The target was the BRCT domain of DNA ligase 3 from Dictyostelium discoideum.

Target sequence: PSLPIFEDVNAVIDSKTIDQVDVKRLINSIKTMGGRVSDKWQQVGIGKTTHLICNGMSDLYLHVDRLGGTIVLPNWVDQCFGSDKLLPLHEDYI

Starting antibody Fv, numbered sequentially along each chain: VH: QVQLQQWGAGLLKPSETLSLTCAVYGGSYRSAYLSWIRQPPGKGLEWIGEITYRGSAYYNPSLKSRVTMSVDTSKNQFSLKVSSVTAADTAVYFCAREDVYNDEEDVWGKGTTVTVSS VL: QSVLTQPPSASGTPGQRVSISCSGSSSNIGRYLVWWYQQLPGTAPKLLIFDNNKRPSGVPDRFSGSKSGTSASLAISGLRSEDEADYYCAAWDLSTNIDVFGTGTKVTVL

Predicted structure:
Amino acid sequence: PSLPIFEDVNAVIDSKTIDQVDVKRLINSIKTMGGRVSDKWQQVGIGKTTHLICNGMSDLYLHVDRLGGTIVLPNWVDQCFGSDKLLPLHEDYI
Amino acid sequence: QVQLQQWGAGLLKPSETLSLTCAVYGGSYRSAYLSWIRQPPGKGLEWIGEITYRGSAYYNPSLKSRVTMSVDTSKNQFSLKVSSVTAADTAVYFCAREDVYNDEEDVWGKGTTVTVSS
Amino acid sequence: QSVLTQPPSASGTPGQRVSISCSGSSSNIGRYLVWWYQQLPGTAPKLLIFDNNKRPSGVPDRFSGSKSGTSASLAISGLRSEDEADYYCAAWDLSTNIDVFGTGTKVTVL
């Protein structure tokens, strides 16, 4: 039994900056790693979202950034998935 | 509770265009993938394509040249067209809605039987 | 073309356990989550198992799913006559970027 590396991940995917095919791949990858995907950003409480997956500037990006939320590129998800490890947030993933 | 109702012409001649419509009741369509799947008589399921609320569509590559899907958000409907039909397109056609964020919201229409005559 | 392979049929008597295999590849089941559908005669498919082993509300716990390597399995314990149906696995396939279905298994209750 492997530990789910995204067990504590609740991601929002910004479909305005990420092509539909990539969105579906990212959802499948996040869920496979044990994470959740949510349709909107929730900063606090039950259902708090932890990561915005975003590939460019958008209203959602600005909203999450102003709240101090964590914003990452899709490549972070892909590299975590490929390595089966929760990778630290390096500048290449932000 | 999400429910789907589908309709369209069930008897076509070769070379005609198949046109089916599916209405979605309930559920958020902003988070939905809206799909068409077909099942030839006595055969398995074949995914045809999917479309999102924004009109972005992706099709089975083997059918892509003949398939068009569209969405009408004002009516909560999405449609399938398959051009240049042949007997090989005879099947029961299902529409389906899956919610990207809630996998339990995977709901199918009852199906529309389409027969392409000779 | 990518396809998930299932045995064409499986059977058992009431009360028995029946397992249905679903064989894929590293581009689908080997990397991604598996769904299972039940299709009762004359009806549309209905979601039976999602995310490899989770059951939607209303699906009895005698249905269970598992996955190992590039293969998945659906098990039906305590087989009942109402379980007589066609069963399909499904998964997203990275190599073609589409959802693919299994070839289907007809379960017969003897």

All structures and binding effects described here were computed, not measured.

## Trial 1: Light position 33

Light L33→G, in CDR-L1, gave a far poorer predicted binder. The leucine had rested against K31 and T32 on a target helix, and with glycine the antibody could not be placed reliably. Glycine has no side chain to cover that patch, and it may also have loosened the loop. The starting design remained the template, the best design so far.

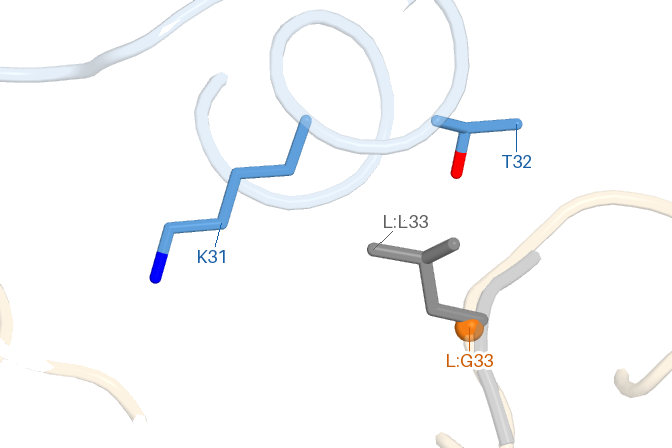
Light L33→G is laid onto the earlier design's pose, with the old side chain in gray, the new residue in orange and target K31 and T32 in blue. Here and below, any dashes link polar atoms that lie close in one sampled model; only those that persist from model to model count as bonds in the text.

## Trial 2: Light position 31

In the same loop, the predicted effect of light R31→Y was negative. Arginine had lain against target F81, while the tyrosine variant had no dependable binding geometry. An aromatic ring might seem a natural partner for phenylalanine, but the flexible arginine perhaps fitted this spot more easily. The template kept it.

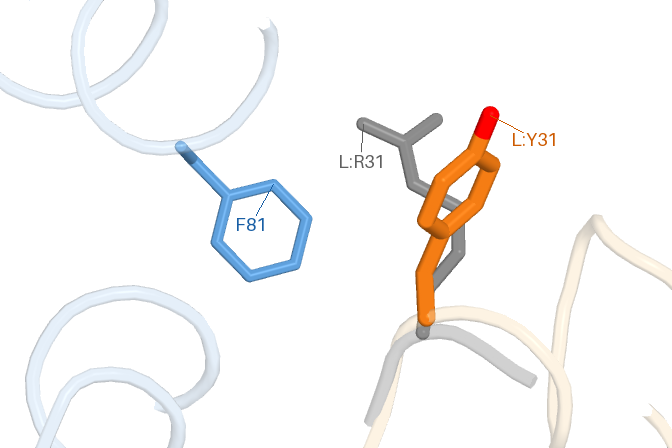
Light R31→Y is shown beside target F81.

## Trial 3: Light position 92

Light W92→N, in CDR-L3, was predicted to be harmful and was set aside. Tryptophan had spread across K24, R25 and N28 of the target helix, and without it the pose became uncertain. A small, polar amide probably could not replace a broad ring lying along the carbon stems of lysine and arginine.

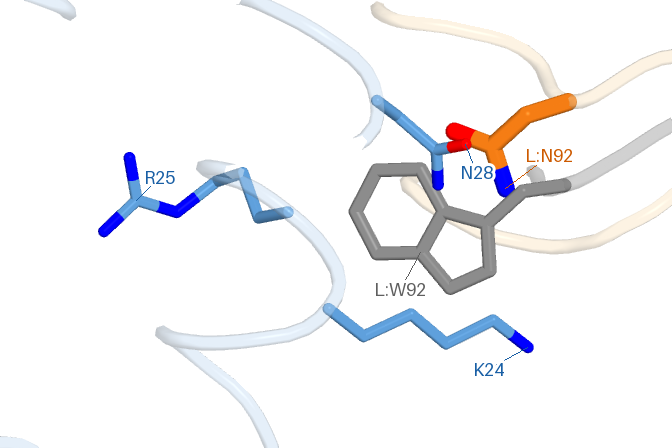
Light W92→N appears with target K24, R25 and N28.

## Trial 4: Heavy position 101

With heavy Y101→F, in CDR-H3, the antibody was expected to be a weaker binder. Tyrosine had leaned on target V37, S38 and D39, whereas the variant's contacts could not be assigned with confidence. Only a hydroxyl had been removed, which suggested that a polar tip was useful beside the serine and aspartate. The template was unchanged.

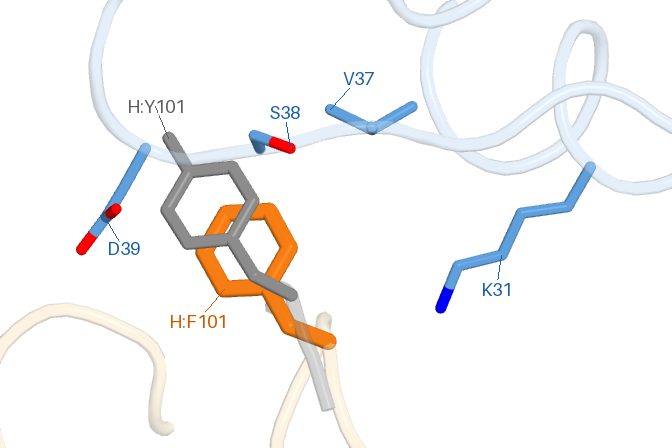
Heavy Y101→F is drawn with target K31, V37, S38 and D39.

## Trial 5: Heavy position 57

Heavy A57→T, in CDR-H2, was predicted to be advantageous and entered the template. Neither alanine nor threonine touched the target consistently, so the contacts did not explain the gain. The branched threonine may have steadied the local backbone.

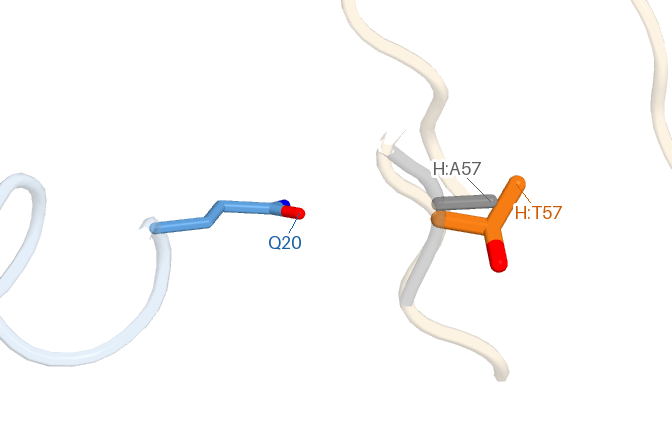
Heavy A57→T is shown with target Q20.

## Trial 6: Heavy position 56 and light position 32

Heavy S56→F and light Y32→N together made a much poorer predicted binder, and neither was kept. The CDR-H2 serine had sat against target Q20, and the CDR-L1 tyrosine against target N28 and F81. No trustworthy pose emerged for the variant. Crowding at the first site or loss of ring surface at the second could have been responsible, but the trial could not separate them.

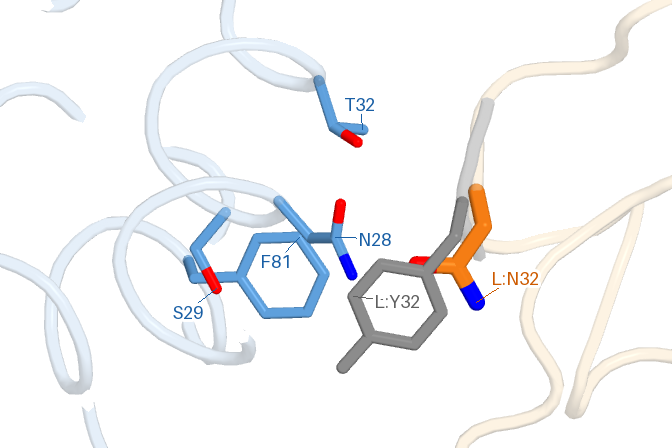
Light Y32→N appears with target N28, S29, T32 and F81.

## Trial 7: Heavy positions 58 and 101

Heavy Y58→N and heavy Y101→R together made a much better predicted binder, and both joined the template. Heavy Y58, in CDR-H2, had only grazed target Q20, and asparagine made no lasting contact. At heavy 101, the ring's packing against target V37, S38 and D39 gave way to glancing contact with those residues and K31.

Meanwhile, heavy R30 and S31 settled against target D39, and heavy V100 reached target V37. A positive charge near D39, or room for neighbors to approach, may have helped, although this trial alone could credit neither substitution.

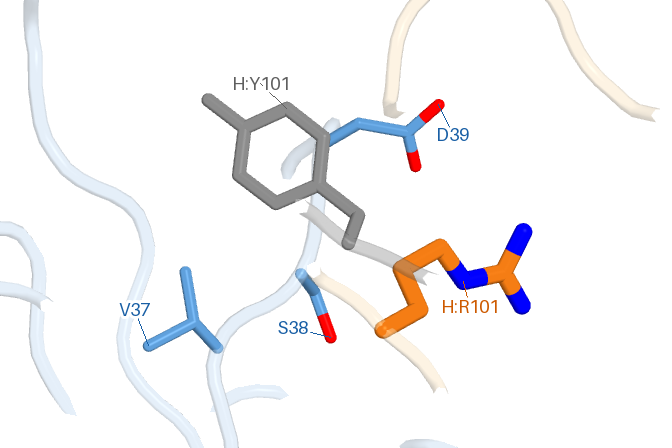
Heavy Y101→R is shown alongside target V37, S38 and D39.

## Trial 8: Light position 32

Light Y32→F had a negative predicted effect. Phenylalanine still met target N28 and F81, as tyrosine had, but heavy V100 lost its packing against target I27 and V37. The hydroxyl may therefore have helped set how the whole antibody sat, though no hydrogen bond was identified for it. Tyrosine stayed.

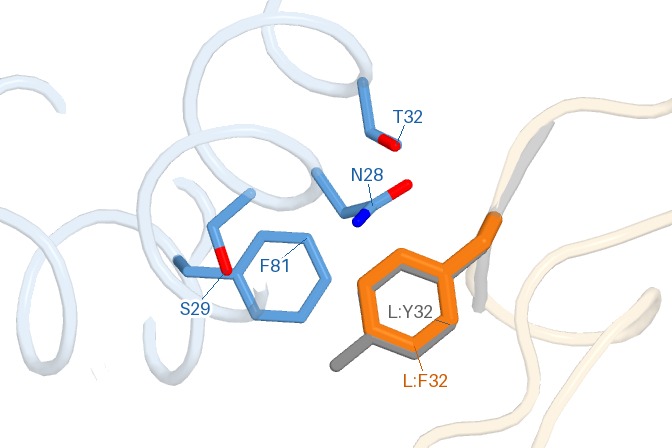
Light Y32→F is drawn with target N28, S29, T32 and F81.

## Trial 9: Heavy position 98

Heavy E98→D, in CDR-H3, was predicted to be tolerated, with essentially no change. Glutamate had just brushed target K24, and the shorter aspartate made no regular contact. The charge was preserved, and so marginal a contact probably counted for little. The template retained glutamate.

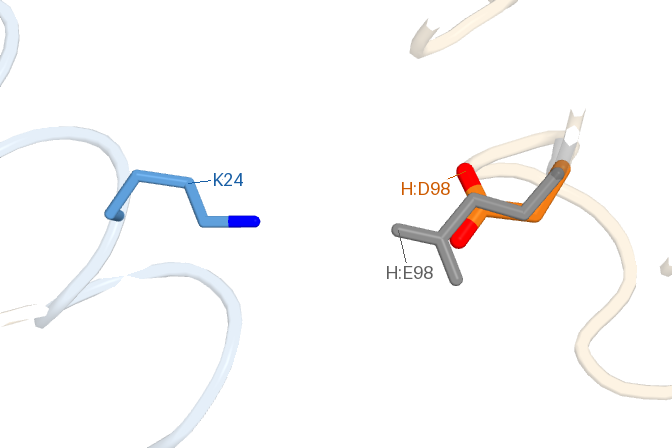
Heavy E98→D appears with target K24.

## Trial 10: Heavy position 30 and light position 33

The pairing of heavy R30→Y with light L33→S was predicted to be very damaging and was dropped. The CDR-H1 arginine had lain against target D39, forming a salt bridge to its side chain and a hydrogen bond to its backbone. The leucine had covered target K31 and T32. The variant's placement was uncertain, as with glycine at light 33, so losing leucine was a plausible cause, but the tyrosine could also have contributed.

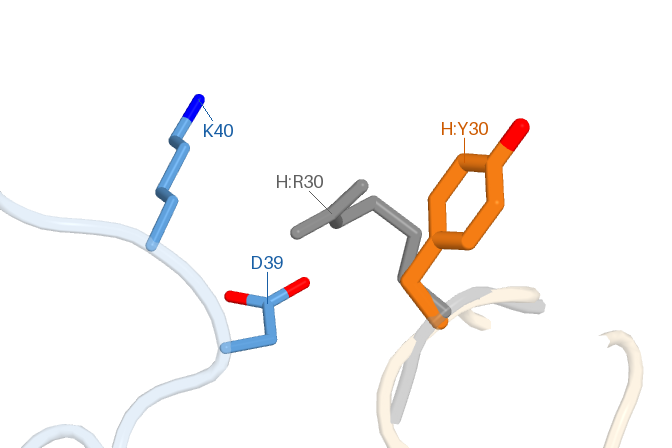
Heavy R30→Y is laid onto the earlier design's pose beside target D39 and K40.

## Trial 11: Heavy position 30

For heavy R30→S, the predicted effect was positive, and serine was carried forward. It gave up arginine's salt bridge but still touched target D39 and hydrogen-bonded to it. Elsewhere, light N97 gained contact with target V21. In the resulting design heavy R101 paired with D39, so a compact hydrogen-bond donor may have suited the site better than a second long, positive side chain.

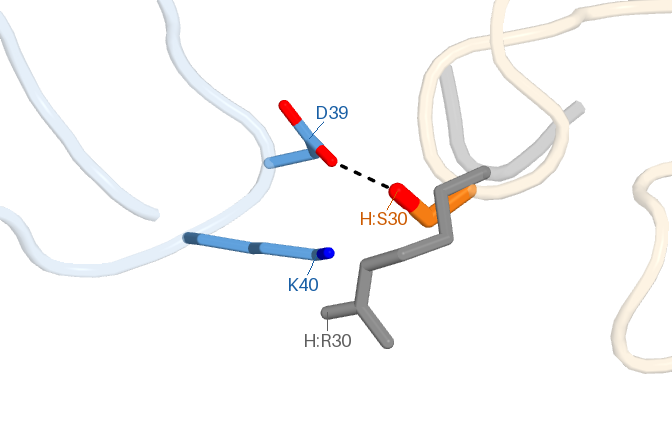
Heavy R30→S is shown with target D39 and K40.

## Trial 12: Light position 33

The light L33→A variant was expected to be a far weaker binder, and leucine stayed. With alanine in place of the side chain covering target K31 and T32, no convincing pose was found. Alanine is nonpolar and lacks glycine's extra flexibility, so the likeliest common problem with glycine, serine and alanine was too little hydrophobic bulk.

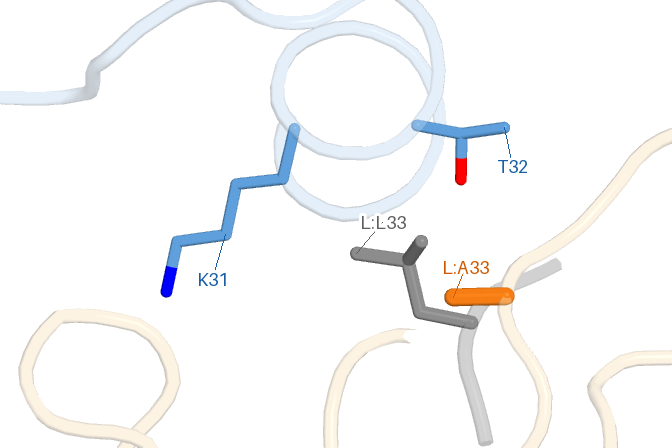
Light L33→A appears beside target K31 and T32.

## Trial 13: Heavy position 100

Heavy V100→L, in CDR-H3, was predicted to be very harmful and was not adopted. Valine had nestled against target I27 and V37 while its backbone hydrogen-bonded to target K31. Leucine kept that bond and the I27 contact but lost V37. Target K24 also lost its packing with heavy Y33, though it gained a salt bridge to light D99. The longer, differently branched side chain apparently fitted this hydrophobic patch less well.

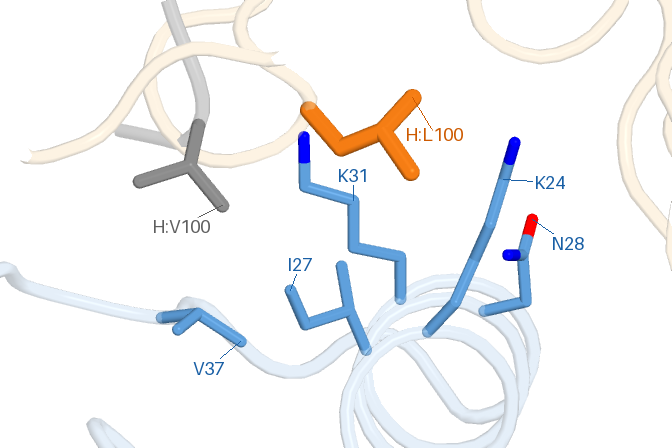
Heavy V100→L is drawn with target K24, I27, N28, K31 and V37.

## Trial 14: Heavy position 101

Heavy R101→Y, which restored the starting residue, had a strongly negative predicted effect. Tyrosine again lay across target V37, S38 and D39, but arginine's salt bridge to D39 was gone. So were the hydrogen bond from heavy S30 and the packing from heavy S31 to that aspartate, along with the contact between heavy Y33 and target I27.

This substitution isolated position 101 and suggested that arginine both matched the target's charge and let CDR-H1 approach. It remained in the template.

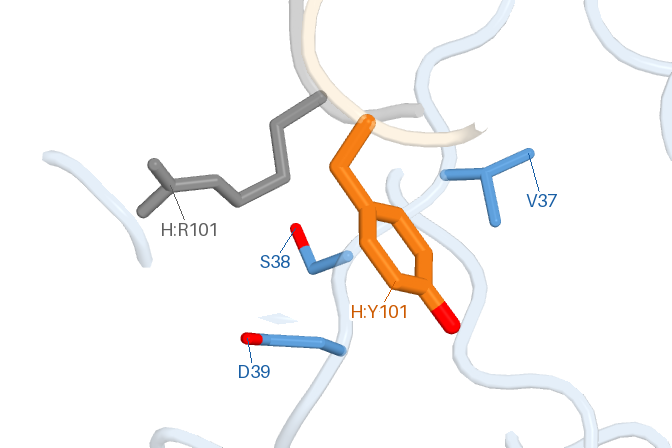
Heavy R101→Y is shown with target V37, S38 and D39.

## Trial 15: Heavy positions 100 and 101

Combining heavy V100→L with heavy R101→Y produced a far poorer predicted binder, leaving the template unchanged. Leucine touched target V23 and I27, without valine's V37 contact or backbone bond to K31. Tyrosine again traded the D39 salt bridge for packing, and the same heavy S30, S31 and Y33 contacts disappeared.

New salt bridges joined heavy E98 to target K24 and light D51 to target K31, and heavy Y33 hydrogen-bonded to the backbone of target Q20. These apparently could not make up for the losses around V37 and D39.

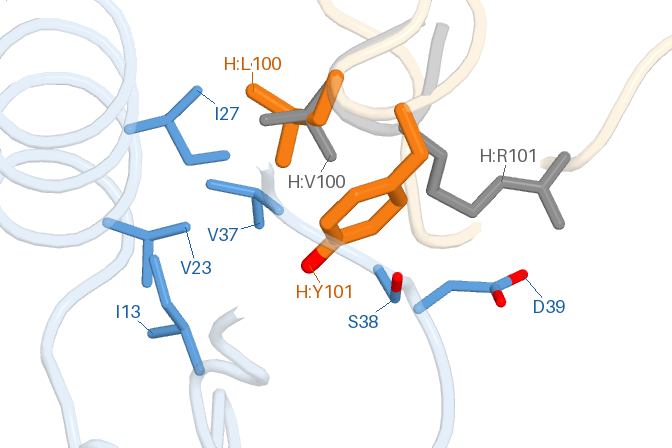
Heavy V100→L and R101→Y appear with target I13, V23, I27, V37, S38 and D39, with the old binder laid onto the new pose.

## The best design and what the target favored

The best design overall came from trial 11 and carried heavy R30→S, A57→T, Y58→N and Y101→R, with the light chain unchanged. It was a far better predicted binder than the start, and its interface was modelled with confidence.

Its sequence was: VH: QVQLQQWGAGLLKPSETLSLTCAVYGGSYSSAYLSWIRQPPGKGLEWIGEITYRGSTNYNPSLKSRVTMSVDTSKNQFSLKVSSVTAADTAVYFCAREDVRNDEEDVWGKGTTVTVSS VL: QSVLTQPPSASGTPGQRVSISCSGSSSNIGRYLVWWYQQLPGTAPKLLIFDNNKRPSGVPDRFSGSKSGTSASLAISGLRSEDEADYYCAAWDLSTNIDVFGTGTKVTVL

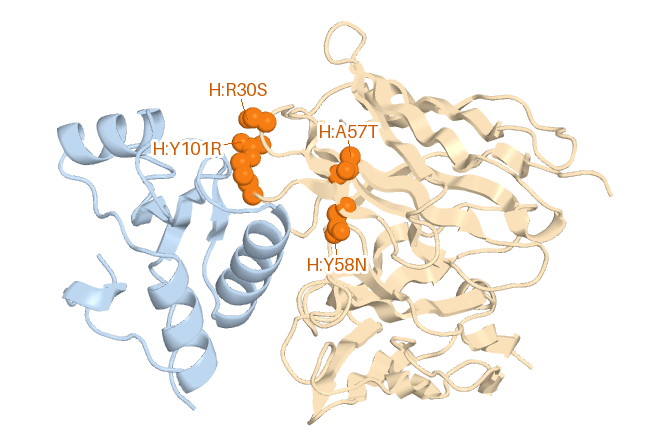
The whole final complex is shown with the target in pale blue, the binder in pale orange and the side chains that differ from the start as orange spheres.

Around target D39, the predictions favored arginine at heavy 101 for a salt bridge and a small hydrogen-bonding serine at heavy 30, with heavy S31 alongside. At target I27 and V37, they favored the compact valine at heavy 100. Threonine was preferred at heavy 57 despite making no steady contact, while heavy N58 was never tested alone.

Along the target's helices, they favored substantial light-chain side chains: hydrophobic L33 over K31 and T32, broad W92 across K24, R25 and N28, Y32 with its hydroxyl intact by N28 and F81, and flexible R31 against F81. The modelled interface also paired acidic heavy E50 and D103 with target K24 and K31, respectively, and placed heavy Y33 on K24 and I27, although these positions were not varied.

The changes to avoid, according to the predictions, were shrinking light 33 or 92, removing the hydroxyl at light 32, lengthening heavy 100, and putting an aromatic ring in place of arginine at light 31 or heavy 101.